User: The target is a bacterial thiol reductase thioredoxin: MTEVLELTDKTYPSFIEDTKKVVFIDFYSETCAPCQSLLTILPLLAEHYQDEDVVIAKVNSELNPKLSAKFMVKSVPLTLVIGQDKMVKKADVGLKTIDAYVKMIDKALGKDLGLFARLFG

The starting nanobody, numbered sequentially along its chain, is: EVQLVESGGGLVQPGGSLRLSCAASGFTYSFLLMSWVRQAPGKGLEWIGRIYYSGSTSYNPSLQSLVTISRDNSKNTLYLQMNSLRAEDTATYYCARPSGYNPFAMAYWGQGTTVTVSS

The predicted pose of the binder on its target:
């Protein structure tokens, strides 16, 4: 069962080079209470996007200093979305709602955001 | 396998009201975003609106006064309430799970339920 991908300093470089998908990353630590709440949200996101070009991933910020430095992780939880072009599209510090994460990922997927998305969104 | 099954369609008179249901099944958790779309005979798809996990909604402005979308997360069920129905509201109504932000891009579709507004 690989609904939520654990990324590490060792696995991230080949993963990000090879993937053609949008990547949502949750940086967490074991002692962070709001991080534990976000970790419970991750499986819901993974199921929602299971048939789309999205990877839901997590990184233990304490065990992965290279990734933490790379993304300037100063406090957790920190979430970010990397687009299919390998560029960070959004980064947020602190726990947000499930709706906010869905909107964050959907904006990164939307190469056709369209007039309706701008008007109704 | 994720399945979406609409129900509640039928014949109503102009000025009447109808509530459609969409039962979602085949996933471990609750659905996070759903939409309603309709297709009148011989016409293209018309987006009605969407609802997020929290119950937050957005509507097609041309339909906003006629419709209300709600959800029951404990039953994984989505609702479309329609009021003051007119002949032009005759259509097949679909619930769907959007893909991305485009209101016409869908990852999953239901089979649809038909509403006929006729005197």
């Amino acid at each position: 069962m690989t609904e939520v991908l654990e990324l590490t300093d060792k696995t991230y470089p080949s993963f990000i080079e090879d993937t053609k998908k949008v990547v949502f990353i949750d940086f967490y630590s074991e002692t962070c209470a709001p991080c534990q709440s976000l970790l419970t949200i991750l499986p819901l996101l993974a199921e929602h996007y299971q048939d789309e070009d999205v990877v839901i991933a997590k990184v233990n910020s304490e065990l992965n200093p290279k990734l933490s430095a790379k993304f300037m992780v100063k406090s957790v939880p920190l979430t970010l979305v990397i687009g299919q072009d390998k560029m960070v599209k959004k980064a947020d510090v602190g726990l947000k709602t499930i709706d906010a994460y869905v909107k964050m990922i959907d904006k990164a997927l939307g190469k056709d955001l369209g007039l309706f998305a701008r008007l109704f969104g | 396998e994720v399945q979406l099954v609409e129900s509640g369609g039928g014949l109503v008179q102009p000025g009447g009201s109808l509530r459609l249901s969409c039962a979602a099944s085949g996933f471990t958790y609750s659905f996070l975003l759903m939409s309603w779309v309709r297709q009148a005979p011989g016409k293209g798809l018309e987006w009605i609106g969407r609802i997020y996990y929290s119950g937050s909604t957005s509507y097609n402005p041309s339909l906003q006064s006629l419709v209300t979308i709600s959800r029951d997360n404990s039953k994984n069920t989505l609702y479309l309430q329609m009021n003051s129905l007119r002949a032009e509201d005759t259509a097949t109504y679909y619930c769907a799970r959007p893909s991305g932000y485009n209101p016409f891009a869908m990852a999953y579709w239901g089979q649809g339920t038909t509403v006929t507004v006729s005197s």

Model: All structures and outcomes here are computed predictions about the binding interface, not measurements.

User: The first step puts glutamine in place of the binder's Tyr52, which lies in CDR2 against target Asp99, Val102 and Lys103. Is predicted binding better, worse or the same?

Model: Far worse. No reliable binding arrangement emerges, suggesting that glutamine cannot replace the ring's broad packing surface.

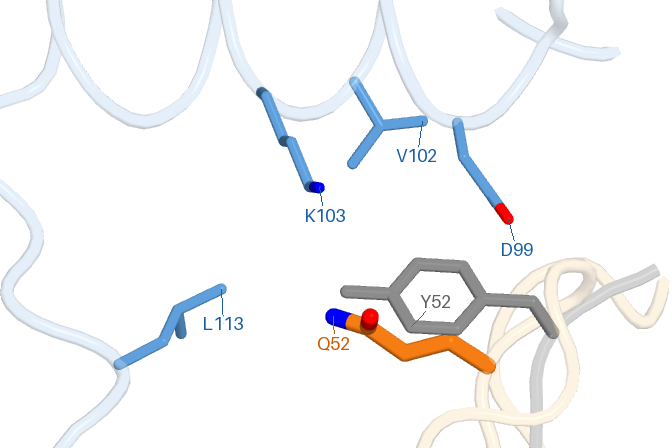
Glutamine (orange) in place of Tyr52 (gray), with target Asp99, Val102 and Lys103 (blue). Here and below, any dashes link polar atoms that lie close in one sampled model; the description keeps to bonds found in a majority of the models.

User: Take glycine in place of Arg50 and histidine in place of Gly100. In CDR2, Arg50 hydrogen-bonds to target Phe120's backbone; in CDR3, Gly100 grazes Glu52, Asp106 and Leu109. Is the modelled binder stronger, weaker or unchanged?

Model: Weaker. The binder shifts, with Gly50 skimming target Leu113 and His100 meeting Gly110, Lys111 and Leu115. These new contacts apparently fall short, though neither mutation can be blamed alone.

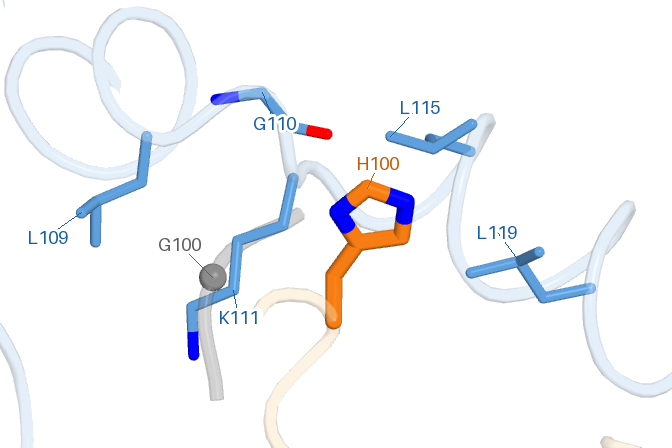
Histidine in place of Gly100, old binder overlaid on the new pose, with target Gly110, Lys111 and Leu115.

User: Is serine in place of Tyr52, the ring against target Asp99, Val102 and Lys103, predicted to strengthen or weaken binding?

Model: To weaken it greatly, leaving the binder's placement uncertain. Serine is probably too short to cover that patch.

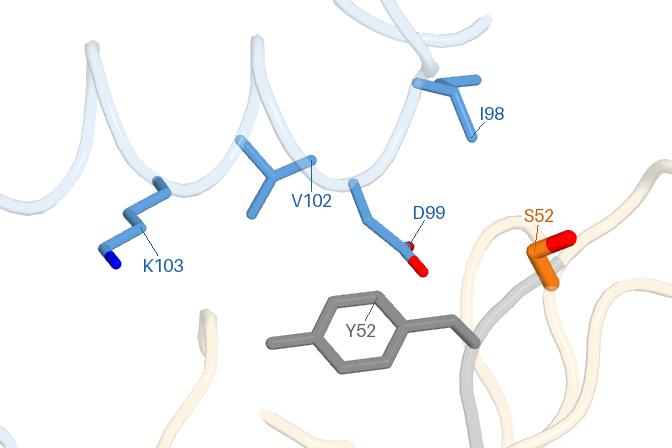
Serine in place of Tyr52, with target Asp99, Val102 and Lys103.

User: CDR2's Ser54 hydrogen-bonds to target Asp99 through both backbone and side chain. Does tyrosine in its place give better predicted affinity?

Model: No, poorer. Tyr54 keeps the backbone bond and rests on target Ile98 and Asp99, but that seems not to repay losing serine's hydroxyl bond.

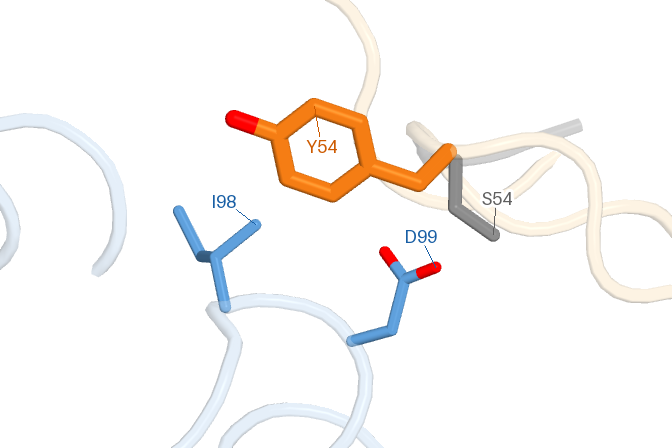
Tyrosine in place of Ser54, with target Ile98 and Asp99.

User: Consider asparagine in place of Arg50, which bonds to target Phe120's backbone, and aspartate in place of CDR2's Ser56, which brushes Asp99. Is computed affinity gained or lost?

Model: It is lost. Asn50 meets target Leu113 and Asp56 forms a salt bridge with Lys103, but the binder moves, parting its Leu33 from target Val102 and its Trp47 from Phe120. The rearrangement may cost more than the charge pair earns.

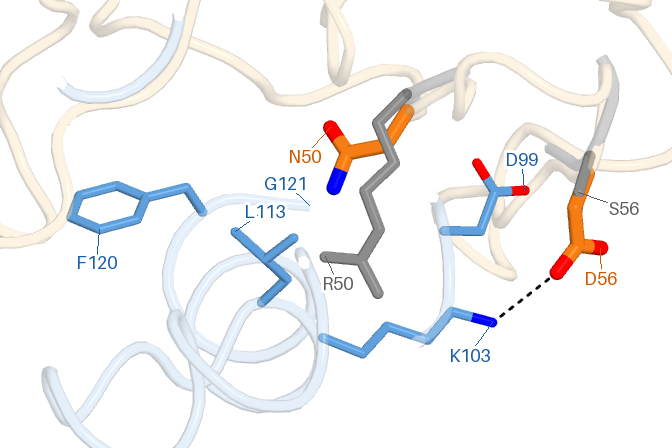
Asparagine and aspartate in place of Arg50 and Ser56, with target Lys103, Leu113 and Phe120.

User: With threonine in place of Leu33, a CDR1 residue touching target Val102, is the binder expected to hold on any differently?

Model: Yes, it is predicted to hold on better, and Thr33 joins the best design so far. It only grazes target His48 and Val102, but binder Tyr101 gains packing against Lys103, and Tyr108 against Asp51. The smaller residue may let CDR3 settle closer.

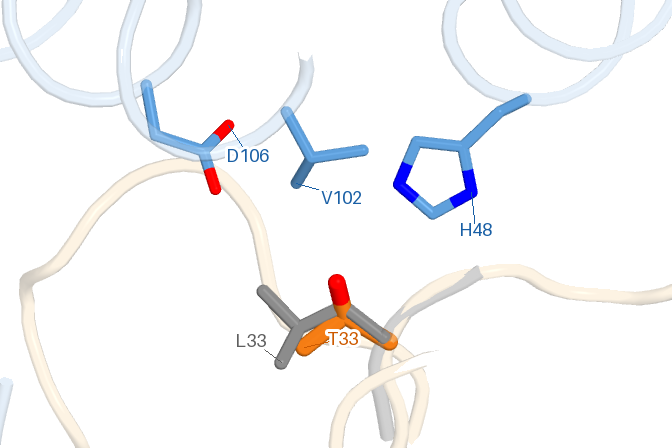
Threonine in place of Leu33, with target His48, Val102 and Asp106.

User: With Thr33 present, is tyrosine in place of Ser54, the hydrogen-bond partner of target Asp99, predicted to be better, worse or the same?

Model: Far worse, now without a dependable complex. Losing the small hydroxyl donor probably hurts again, though the contacts don't explain the larger penalty.

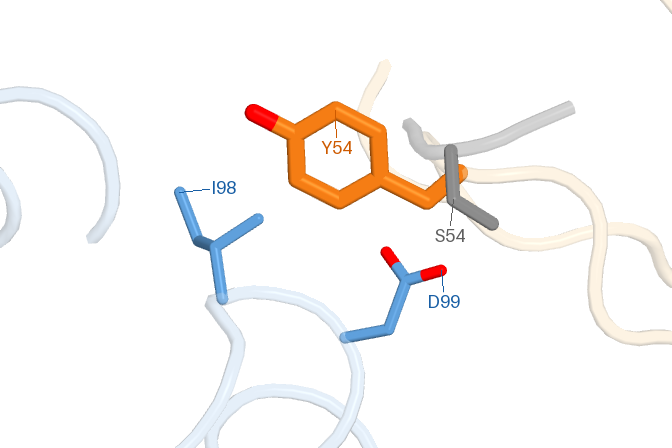
Tyrosine in place of Ser54, beside target Ile98 and Asp99.

User: CDR1's Tyr29 lies against target Pro43, Leu44 and Glu47, its backbone bonding to Glu47. Does phenylalanine in its place make the predicted binder stronger, weaker or unchanged?

Model: Much weaker, with no trustworthy placement. Only a hydroxyl is removed, and it has no identified hydrogen bond to the target, so the contacts leave this unexplained.

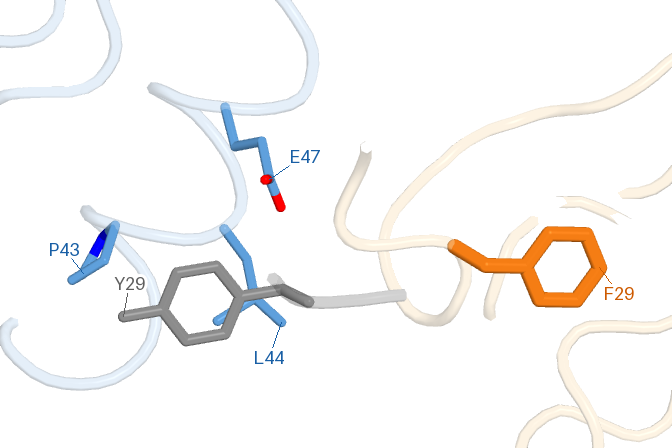
Phenylalanine in place of Tyr29, overlaid on the earlier pose, with target Pro43, Leu44 and Glu47.

User: CDR3's Tyr101 spans target Lys103, Asp106, Lys107, Ala117 and Gly121. Is glutamine in its place expected to strengthen or weaken binding?

Model: To weaken it. Gln101 retains only Asp106 and Lys107, probably because a slim amide cannot cover what the ring does.

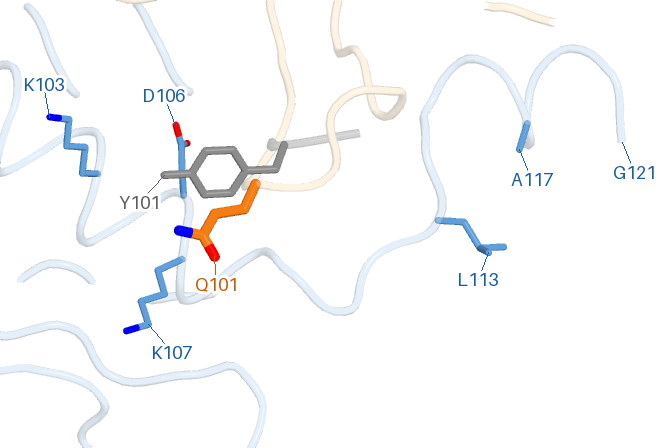
Glutamine in place of Tyr101, with target Lys103, Asp106, Lys107, Ala117 and Gly121.

User: This step puts glutamate in place of Tyr29, beside target Pro43, Leu44 and Glu47, and lysine in place of CDR3's Ser99, which hydrogen-bonds to Glu52. Does predicted affinity improve?

Model: No, it is far poorer, and the complex is uncertain. Glu29 may repel target Glu47, but the mutations' effects cannot be separated.

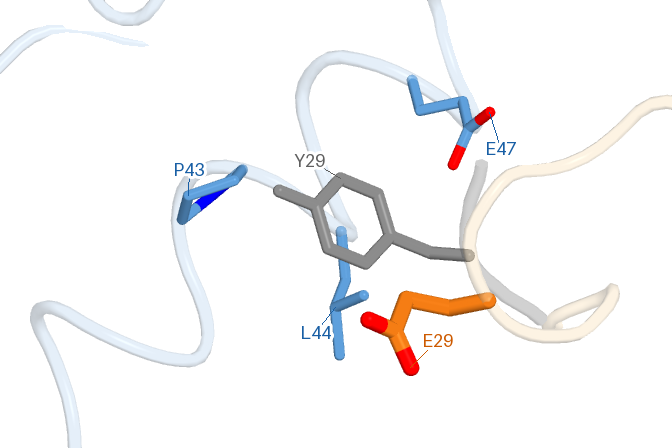
Glutamate in place of Tyr29, with target Pro43, Leu44 and Glu47.

User: Does asparagine in place of Thr33, which lightly touches target His48 and Val102, gain or lose modelled affinity?

Model: It loses a great deal, and no convincing arrangement appears. Being small and polar is apparently insufficient; threonine's branched shape may matter.

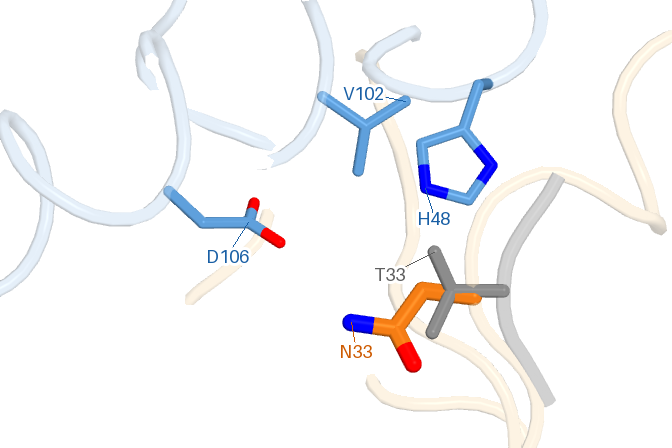
Asparagine in place of Thr33, overlaid on the earlier pose, with target His48 and Val102.

User: With histidine in place of Tyr29, against target Pro43, Leu44 and Glu47, does the predicted hold change?

Model: Not really, so Tyr29 stays. His29 keeps the same packing and the backbone bond to Glu47. Given the phenylalanine result, this position may favor a ring with a polar group.

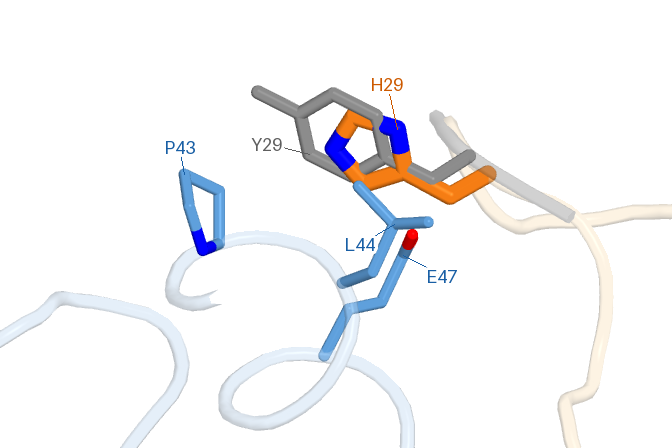
Histidine in place of Tyr29, with target Pro43, Leu44 and Glu47.

User: CDR3's Arg97 leans on target His48, hydrogen-bonds to its backbone and side chain, and forms a salt bridge with Glu52. Is asparagine in its place better, worse or the same in the predictions?

Model: Far worse, with no credible docking. Short, neutral asparagine probably cannot link those partners.

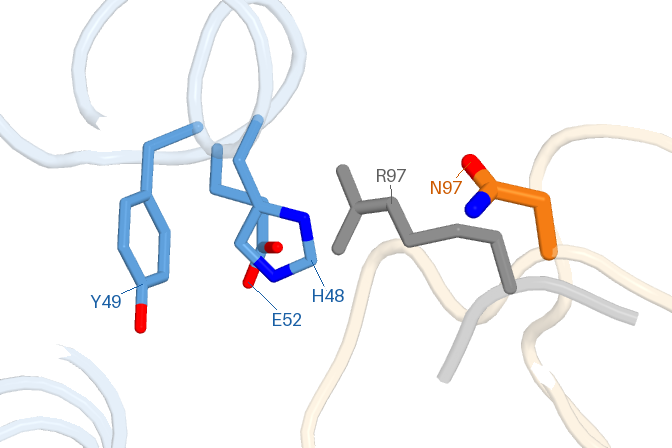
Asparagine in place of Arg97, with target His48, Tyr49 and Glu52.

User: How about leucine in place of Arg97, that link between target His48 and Glu52: stronger, weaker or no change?

Model: A much weaker predicted binder, again without reliable placement. Leucine offers bulk but no charge or side-chain hydrogen bonds, which suggests that arginine's polar tip matters.

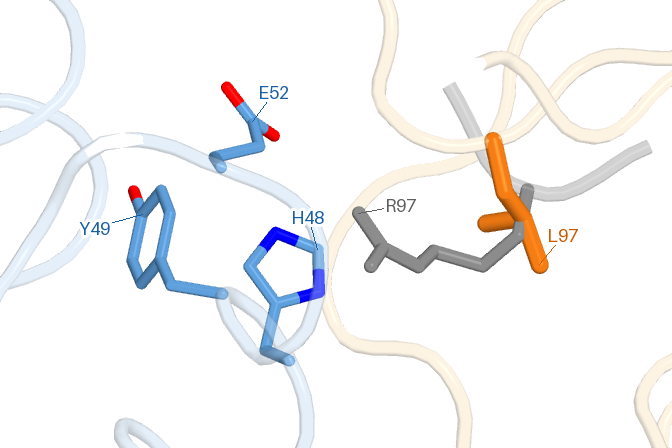
Leucine in place of Arg97, with target His48, Tyr49 and Glu52.

User: Is aspartate in place of Ser54, which hydrogen-bonds to target Asp99, predicted to strengthen or weaken binding?

Model: To weaken it sharply. The backbone bond survives, but the side-chain bond gives way to neighboring negative charges that likely repel. Binder Leu32 also loses contact with target Leu44.

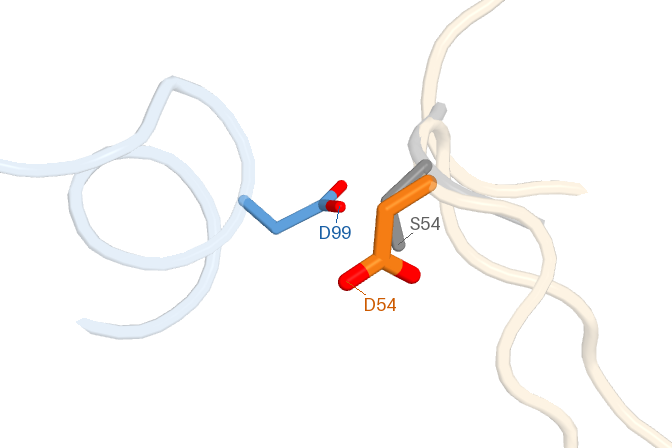
Aspartate in place of Ser54, with target Asp99.

User: Take tryptophan in place of Tyr52, now against target Asp99 and Lys103, and asparagine in place of Tyr53, which covers Ile98 and bonds through its backbone to Asp99. Is computed affinity better?

Model: No, far poorer, with no well-defined complex. Tryptophan may crowd its site, or asparagine may uncover Ile98; this step cannot distinguish them.

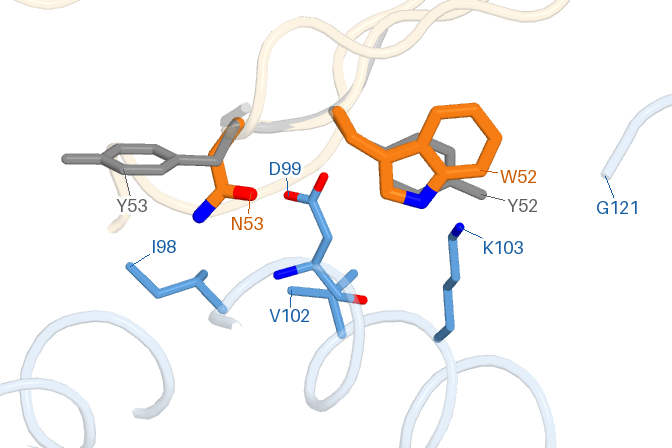
Tryptophan and asparagine in place of Tyr52 and Tyr53, overlaid on the earlier pose, with target Ile98, Asp99 and Lys103.

User: Consider lysine in place of Arg50, now just brushing target Gly121, and asparagine in place of Tyr101, which spans Lys103, Asp106, Lys107, Ala117 and Gly121. Is predicted affinity gained or lost?

Model: Much is lost, and the binder's position is unclear. Removing the Tyr101 ring plausibly contributes, as with glutamine, but Lys50 may too.

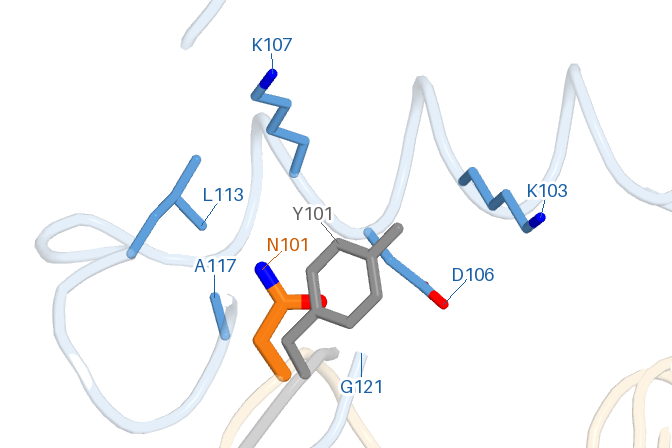
Asparagine in place of Tyr101, overlaid on the earlier pose, with target Lys103, Asp106 and Lys107.

User: Tyrosines go in place of CDR1's Thr28, whose backbone bonds to target Glu47, and CDR2's Ser58, which bonds to Phe120's backbone. Does the modelled binder hold on differently?

Model: Yes, it is predicted to hold on better, and both mutations are kept. Tyr28 retains the backbone bond and reaches target Met1. Tyr58 hydrogen-bonds to target Lys103 and rests on Gly121, while binder Tyr101 leaves Lys103. The rings' longer reach probably helps, though neither earns the credit alone.

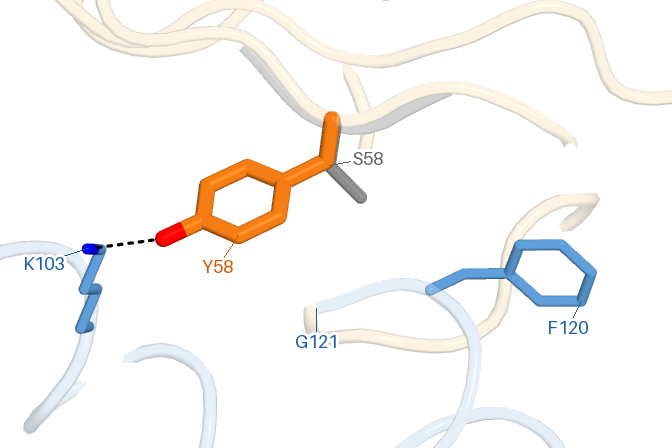
Tyrosine in place of Ser58, with target Lys103, Phe120 and Gly121.

User: With proline in place of Ser54, whose backbone and hydroxyl bond to target Asp99, is predicted binding better, worse or the same?

Model: Far worse than the best design so far, with no dependable arrangement. Proline lacks both the backbone NH and the hydroxyl, so it probably forfeits both bonds.

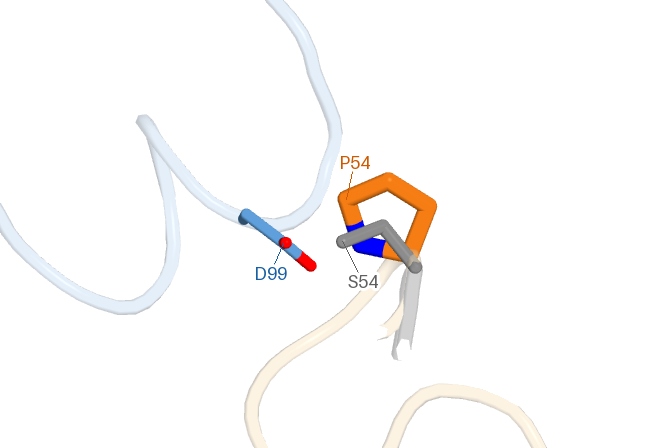
Proline in place of Ser54, overlaid on the earlier pose, with target Asp99.

User: Which design is best overall?

Model: The predictions favor the one carrying Tyr28, Thr33 and Tyr58, which improves on the start and has a confidently modelled interface: EVQLVESGGGLVQPGGSLRLSCAASGFYYSFLTMSWVRQAPGKGLEWIGRIYYSGSTYYNPSLQSLVTISRDNSKNTLYLQMNSLRAEDTATYYCARPSGYNPFAMAYWGQGTTVTVSS

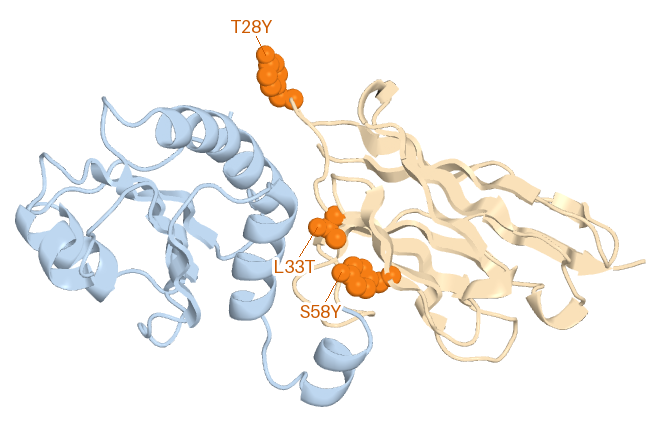
The whole final complex, target pale blue and binder pale orange, with side chains changed from the start as orange spheres.

User: What does this target want from a binder?

Model: The predictions favor a long, positive Arg97 linking target His48 and Glu52, and a small hydrogen-bond donor, Ser54, facing Asp99. They favor broad rings too: Tyr52 over target Asp99, Val102 and Lys103, Tyr101 across Asp106 and Lys107, and tyrosine or histidine at binder position 29, beside target Pro43, Leu44 and Glu47. Binder Leu32 covers a largely hydrophobic patch, though no mutation tests it. Thr33 helps, as do Tyr28 and Tyr58 together.

They disfavor removing the rings at binder positions 52 and 101, phenylalanine at 29, asparagine at 33, shorter neutral residues at 97, and bulk, negative charge or proline at 54.